# Reading the interface between a minibinder and GreAB

The surface covered by this binder joins a stretch of strands bearing acidic and aromatic side chains, several loops rich in proline and serine, and neighbouring helices. It belongs to the transcription elongation factor GreAB from Paenibacillus, and the binder is a largely helical miniprotein of 72 residues.

Target sequence: MNLSLTGSRHQLINQLVYFDEELHQFLELYFPSPTKSRTYTEERLQEYSEALTGLISEFSEELLHSKVLIGSKVQIRYLEDNESDTYSIVFPSKTDPSSNRISFLSPIGSHLLLGTREQTFTIQTPSGEYSVRIEDIRYMNAGDV

Starting binder: MKKILNIEKLEKKIKRYEKIIKLMKEAIEKDPDLPEEDPPYGGGGKILLEEYEMLKEVLEEKRKEKEKEENQ

Modelled complex:
């Protein structure tokens, strides 16, 4: 509940344990067929878990807010129309877009993971793409499993 | 503690979702050999559609509330 550094670290440790123990079952739920999207997602979550391990081992407030994590609040800007959006990145079962909470599996959420402030990237969809810039990142303890 | 978006912000977010959904549909039409997953678009697509429906439901509820206020 509190944004205390210790509480946030514990939440991220819980994510790491979850992905270590439940990744296969998680992937079966959302990607039941052995498709390219399942393989890509598995690799991205392994990359995320490696980043968490490093961040947890040398933990600081600066590092906590330096990258987009599951639980971060992110302000982005769509470069095509210069509009902005704010999202909190959450687990799929916790999605509530009417309150700015989107899953890390959604197209927007998945591209944001591990992004840094001022990074510009293209959100790719099967038939189009958007350039977006991350303008702000703050971990807001929305990363409960 | 959730903070539900107002009608204007919900409408903007719905427009963004509709644009992404349209692009995904167009890609499937261009490549008919894409495997038909259940749901379509894999797990990310299922979540996108669920989030889109949630937004529409909340917007409808807020519009009914505003209509009720106007009819007093």
């Amino acid at each position: 509940m509190n944004l205390s550094l210790t509480g946030s670290r514990h939440q991220l440790i819980n994510q790491l344990v979850y992905f270590d123990e439940e990744l296969h079952q998680f992937l079966e739920l959302y990607f039941p067929s052995p498709t390219k999207s399942r393989t890509y997602t598995e690799e991205r979550l392994q990359e995320y878990s490696e980043a968490l391990t490093g961040l947890i081992s040398e933990f600081s407030e600066e590092l906590l807010h330096s990258k987009v994590l599951i639980g971060s609040k992110v302000q982005i800007r769509y470069l095509e129309d210069n509009e902005s959006d704010t999202y909190s990145i959450v687990f799929p079962s916790k999605t509530d877009p009417s309150s700015n909470r989107i899953s890390f599996l959604s197209p927007i959420g998945s591209h944001l993971l591990l992004g840094t402030r001022e990074q510009t990237f293209t959100i790719q969809t099967p038939s189009g793409e958007y350039s977006v810039r991350i303008e702000d990142i703050r971990y807001m303890n929305a990363g409960d499993v | 503690m959730k903070k539900i978006l107002n009608i204007e912000k919900l409408e903007k977010k719905i427009k963004r979702y509709e644009k992404i959904i349209k692009l995904m549909k167009e890609a499937i039409e261009k490549d008919p050999d894409l495997p038909e997953e259940d749901p379509p678009y894999g797990g990310g697509g299922k979540i996108l559609l669920e989030e889109y429906e949630m937004l529409k439901e909340v917007l409808e509820e807020k519009r009914k509330e505003k209509e009720k206020e106007e009819n007093q």

Nothing here is measured: the structures are computed, and every outcome reflects a prediction model's judgement of the interface. Each step mutates the incumbent, the best binder so far, and is compared with it.

## Step 1: I20L and G43M

Q: Binder I20, in helix 1, rests against target I108 and Y130. Binder G43, in helix 3, shares a backbone hydrogen bond with target Y30. What happens with leucine and methionine in their places?

A: The pair is predicted to be advantageous, and this design becomes the incumbent. L20 keeps the same partners, while M43 trades the hydrogen bond for packing against target Y30 and F31. Binder I47 loses target Y30, and binder E51 its hydrogen bond to target T95. Covering two aromatic rings plausibly helps, but neither mutation is tested alone.

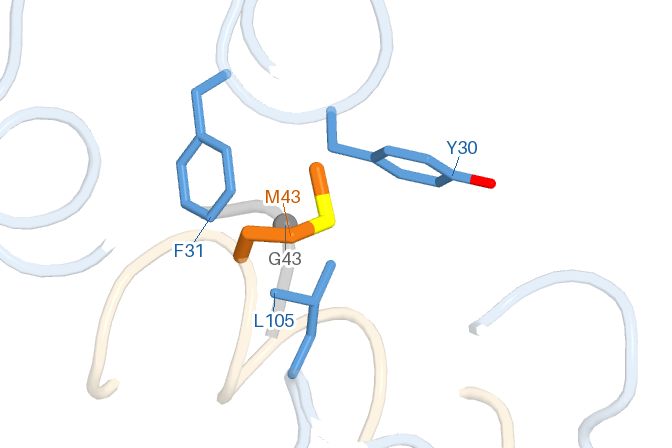
G43M beside target Y30, F31 and L105, with the old residue gray, the new one orange and the target's residues blue. Only one of the repeated predictions is pictured each time, with dashes for its possible hydrogen bonds; only those that persist from model to model count as bonds in the text.

## Step 2: L48Q and E51S

Q: In helix 3, L48 meets target P107, while E51 lies against target T95, P97 and I102 and hydrogen-bonds to the S103 backbone. How do glutamine and serine compare?

A: They are predicted to be severely damaging. No reliable pose emerges; lost nonpolar contact, serine's short reach or both could be responsible.

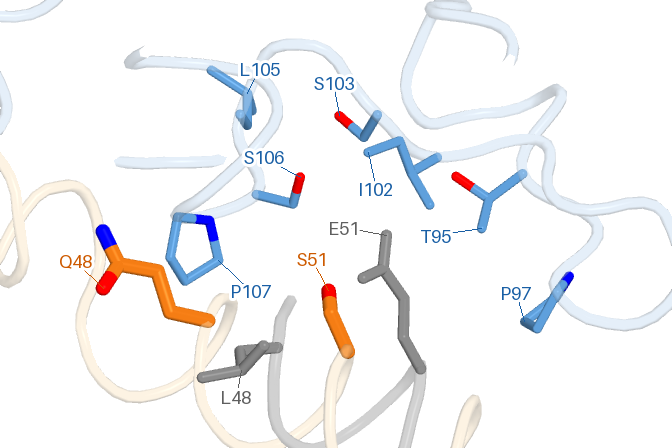
L48Q and E51S near target T95, P97, I102, S103 and P107.

## Step 3: V58M

Q: Further along helix 3, V58 sits against target S98. What does a longer nonpolar side chain do?

A: It gives a far poorer predicted binder, which cannot be placed with confidence. Methionine may need more room than this spot offers.

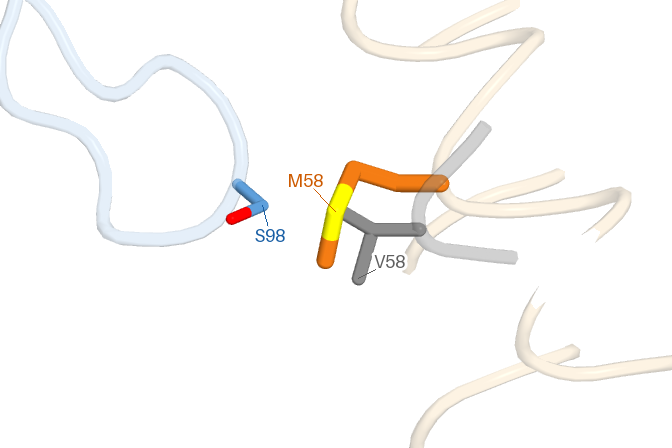
V58M beside target S98.

## Step 4: L10H

Q: L10 reaches target S98 from helix 1. How does histidine fare here?

A: It underperforms in silico. H10 only grazes target S98. Binder K13 loses its salt bridge to target D85 and gains a hydrogen bond to the target P97 backbone, while binder E26 gains one to target T125. These additions apparently fail to offset the losses.

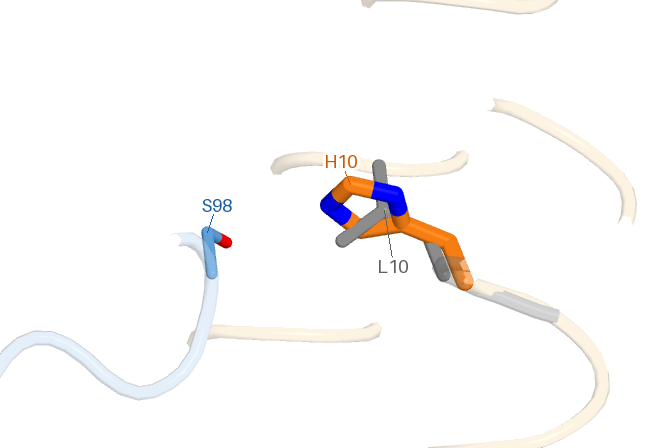
L10H beside target S98.

## Step 5: I4Y and E51M

Q: I4, in the binder's opening loop, brushes target S98 and S99. E51 contacts target T95, P97, I102 and S103. What follows from tyrosine and methionine?

A: Together they are predicted to destabilize the complex greatly. With two mutations and no trustworthy pose, this step cannot assign the blame.

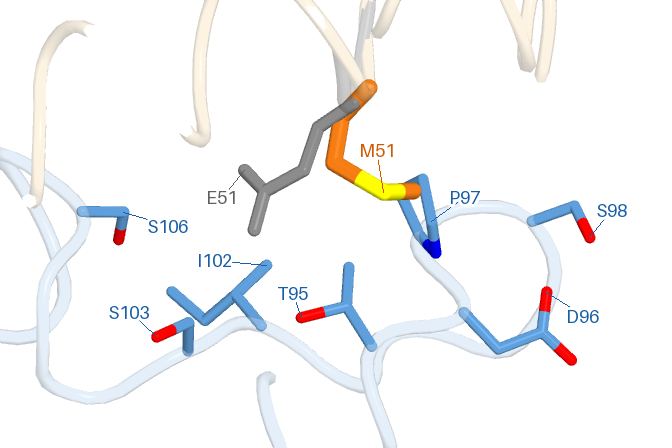
E51M, with the variant laid onto the earlier design's pose, near target T95, P97, I102 and S103.

## Step 6: E51M

Q: What if only E51 changes, the residue that hydrogen-bonds to the backbone of target S103?

A: E51M alone is predicted to be highly damaging, and the pose is again uncertain. Methionine has similar reach but no carboxylate, which suggests that the polar tip matters.

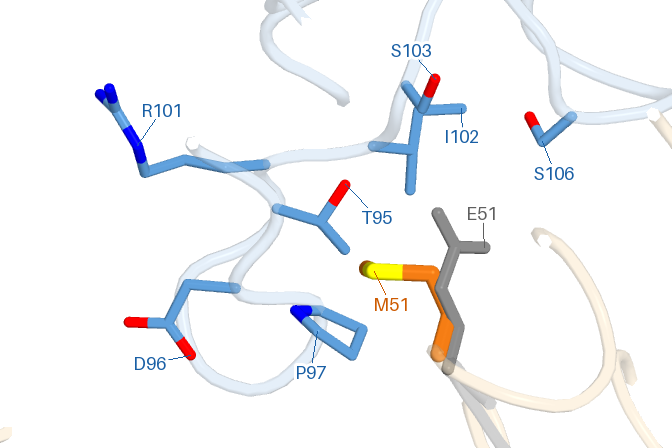
E51M alone, laid onto the earlier design's pose, near target T95, P97, I102 and S103.

## Step 7: K2D and M54I

Q: Loop residue K2 forms a salt bridge with target D96 and touches target S99 and R101. M54, in helix 3, covers target T95 and P97. What comes of a reversed charge and a branched side chain?

A: The pair is predicted to be tolerated, with no clear gain, so the incumbent stays. D2 hydrogen-bonds to target S88 and still meets S99. I54 keeps target P97, but both it and binder E51 lose target T95. The new bond may partly compensate for the lost bridge.

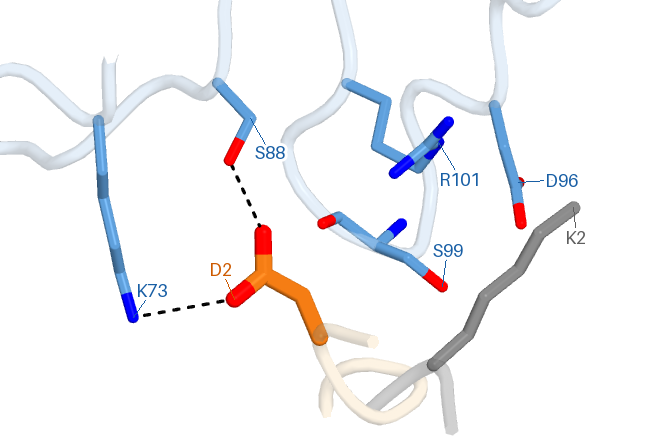
K2D among target K73, S88, D96, S99 and R101.

## Step 8: A27G

Q: A27, in helix 1, makes glancing contact with target T125. Does its methyl group matter?

A: The variant performs about equally in silico and is not carried forward. G27 skims target P126 and S127; there is probably little packing to lose.

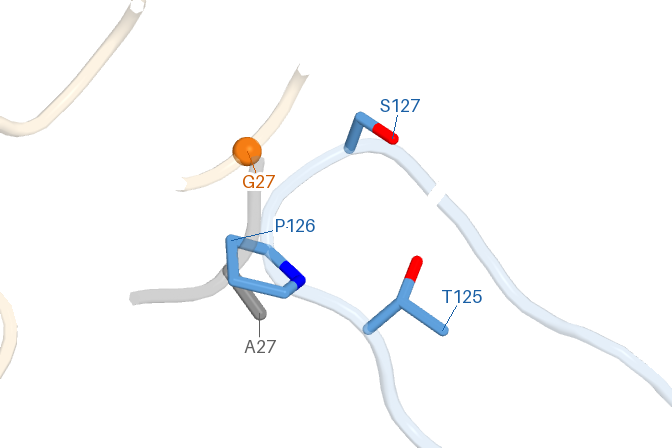
A27G near target T125, P126 and S127.

## Step 9: L55K

Q: L55, in helix 3, leans on target P97 and S98. What is the effect of lysine?

A: The result is a much poorer predicted binder with no dependable pose. A charged group is likely a poor match for the nonpolar proline ring.

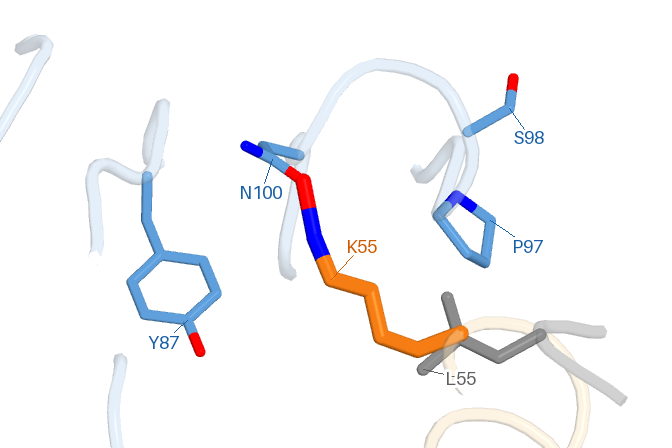
L55K near target Y87, P97, S98 and N100.

## Step 10: Y17L

Q: Y17, in helix 1, only lightly contacts target Y87, P97 and I102. What happens when leucine replaces the ring?

A: The design underperforms badly in silico, and its placement is unresolved. Such faint contacts do not explain the loss, though the ring might fill space or brace the binder's helices.

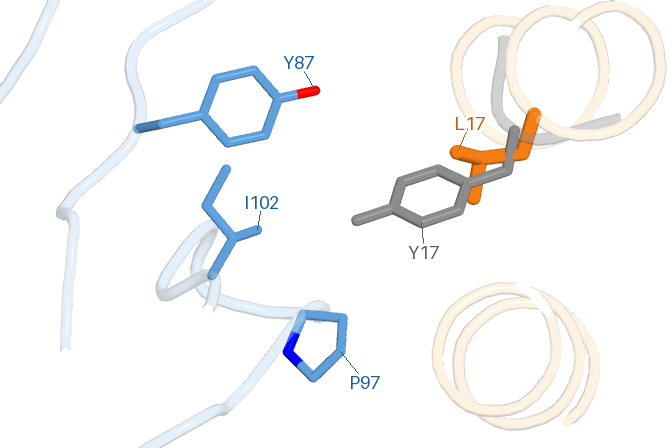
Y17L near target Y87, P97 and I102.

## Step 11: K19L and V58I

Q: K19, in helix 1, makes a salt bridge to target E80 and a hydrogen bond to the target E129 backbone. V58 adjoins target S98. How do leucine and isoleucine serve?

A: They are predicted to destabilize the complex sharply, leaving no credible pose. Leucine cannot pair with an acid, and isoleucine may crowd position 58 as methionine might, but the two effects cannot be separated.

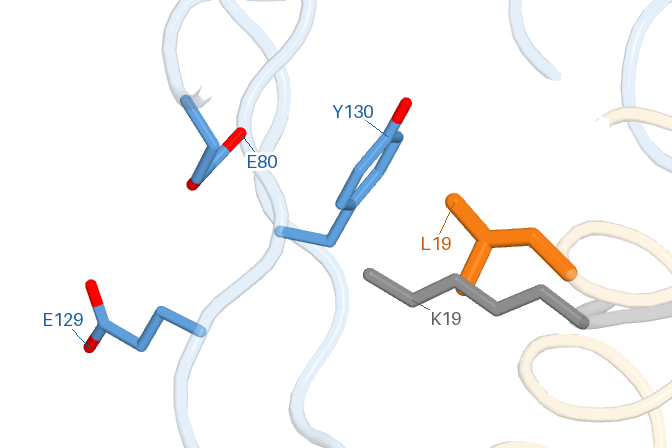
K19L near target E80, E129 and Y130.

## Step 12: K13V

Q: K13, in helix 1, forms a salt bridge with target D85, lies along target Y87 and hydrogen-bonds to target Y87 and N100. What does valine do?

A: It makes a poorer predicted binder. V13 hardly reaches target Y87, although binder E51 regains its hydrogen bond to target T95. Lysine's length and charge both seem useful.

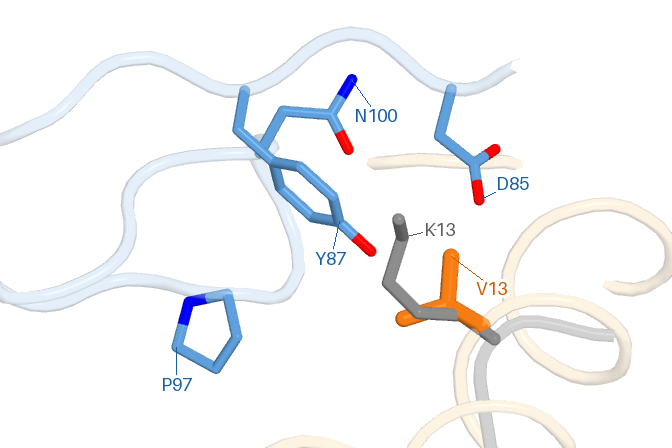
K13V near target D85, Y87, P97 and N100.

## Step 13: R16V

Q: One turn along, R16 rests on target Y78 and forms salt bridges with target D81 and E83. What about valine here?

A: This mutation is predicted to be very damaging. There is no firm pose to inspect, but a short neutral side chain presumably leaves both acids without their partner.

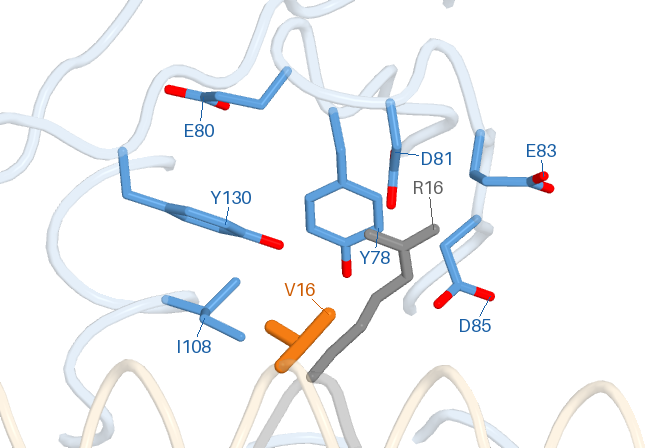
R16V near target Y78, D81 and E83.

## Step 14: L10F and G44M

Q: L10 contacts target S98, and G44, in helix 3, just brushes target L105 and P107. What does added bulk at both positions bring?

A: The variant underperforms by a wide margin in silico and finds no convincing placement. Either larger side chain could obstruct a close fit.

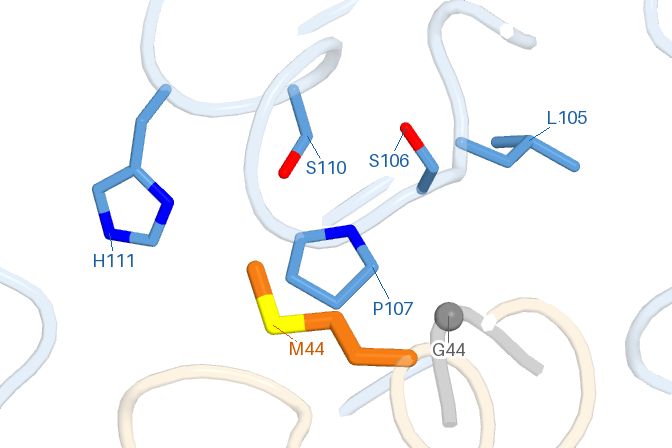
G44M near target L105, S106 and P107.

## Step 15: E51G

Q: E51 spans target T95, P97, I102 and S103. What happens with no side chain at all?

A: A far poorer predicted binder results, with an uncertain pose. Glycine may loosen helix 3, but the loss it shares with serine and methionine is the carboxylate.

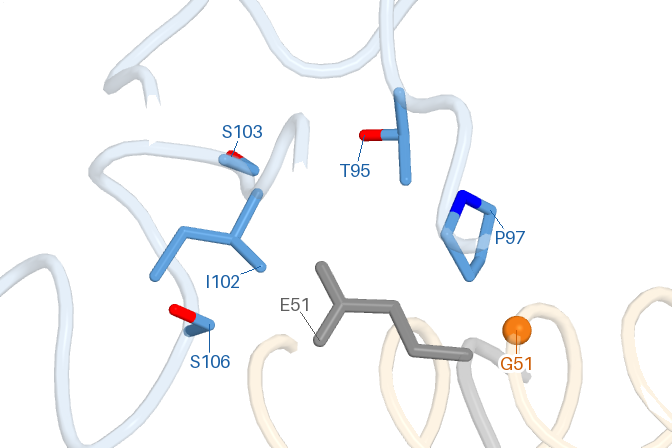
E51G near target T95, P97, I102 and S103.

## Step 16: P35E

Q: P35, in helix 2, has no consistent contact with the target. Does glutamate make a difference?

A: It outperforms the incumbent in silico and is carried forward. E35 has no regular partner either, but binder A27 now settles against target T125, and binder E51 hydrogen-bonds to target T95. The effect looks indirect, perhaps through releasing proline's constraint on the backbone.

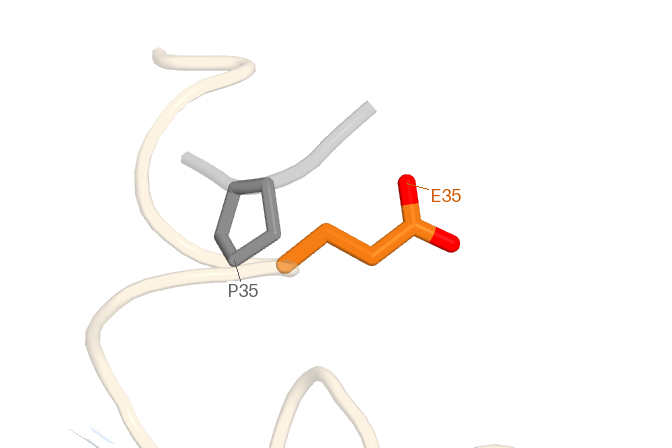
P35E, with the old binder laid onto the new pose and no target residue close enough to draw.

## Step 17: P40I

Q: P40, in helix 3, sits against target P107 and H111. How does isoleucine compare?

A: It is predicted to stabilize the complex substantially, and this design becomes the incumbent. I40 keeps both partners. Binder L20 adds target I123, while binder E36 and D38 gain backbone hydrogen bonds with target S37. Isoleucine may reseat the preceding segment while preserving nonpolar contact.

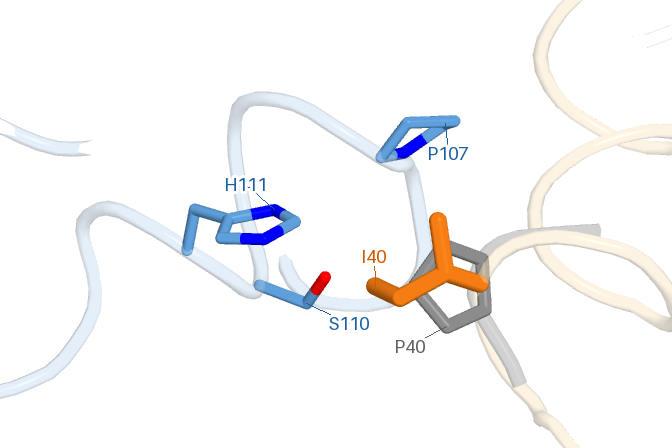
P40I near target P107, S110 and H111.

## Step 18: L20S

Q: L20 now nestles among target I108, I123 and Y130. What does a small polar residue do there?

A: Serine is predicted to be strongly damaging, so leucine stays. S20 retains only a faint contact with target Y130. Binder K13 stops packing against target Y87, binder L23 shifts from target S127 and G128 to T125, and binder K12 gains a salt bridge to target E83. Uncovering the hydrophobic patch is the likely cost.

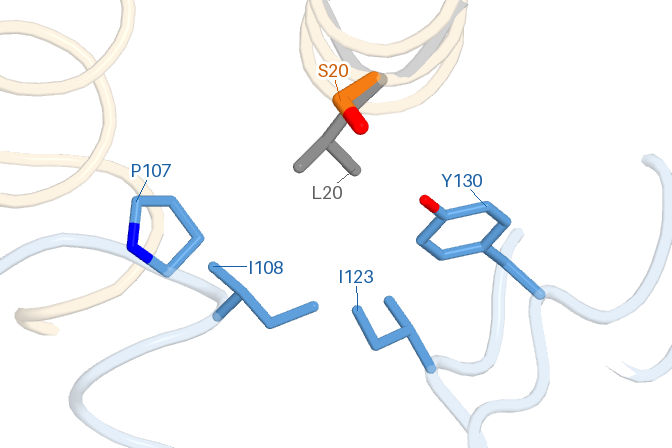
L20S near target P107, I108, I123 and Y130.

## The resulting design

The best design carries I20L, G43M, P35E and P40I. It is a far better predicted binder than the start, with a confidently modelled interface.

Final binder: MKKILNIEKLEKKIKRYEKLIKLMKEAIEKDPDLEEEDPIYGMGGKILLEEYEMLKEVLEEKRKEKEKEENQ

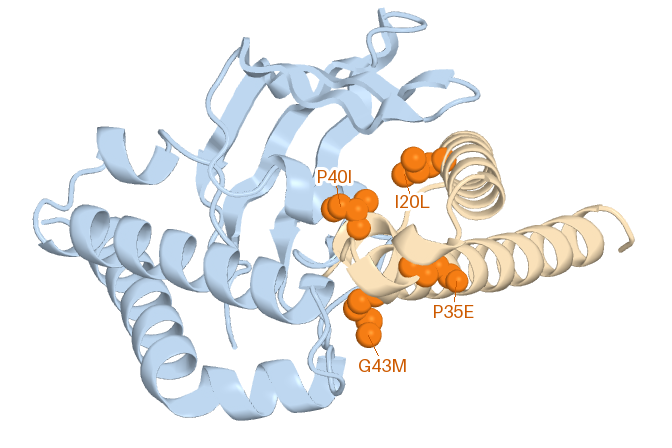
The whole final complex, with the target pale blue, the binder pale orange and side chains that differ from the start as orange spheres.

## What this target wants from a binder

Along helix 1, the predictions favor long, positive side chains facing the target's acids: binder K13 for target D85, and especially binder R16 for target D81 and E83. Binder K19, opposite target E80, fits the pattern but is never changed alone. Position 20 calls for a hydrophobic residue such as leucine against target I108, I123 and Y130, and position 17 for tyrosine over leucine.

Along helix 3, they favor mostly nonpolar contact: I40 on target P107 and H111, L55 on target P97 and S98, and compact V58 beside target S98. Binder M43 and L48 look suitable too, on evidence from paired mutations only. The key polar exception is binder E51, which hydrogen-bonds to target T95 and the S103 backbone. Away from direct contact, glutamate is favored over proline at binder position 35, while positions 2, 27 and 54 accept the changes tried.

The predictions argue against replacing E51, trading K13 or R16 for a short neutral residue, putting serine at 20 or lysine at 55, and enlarging the side chain at 58.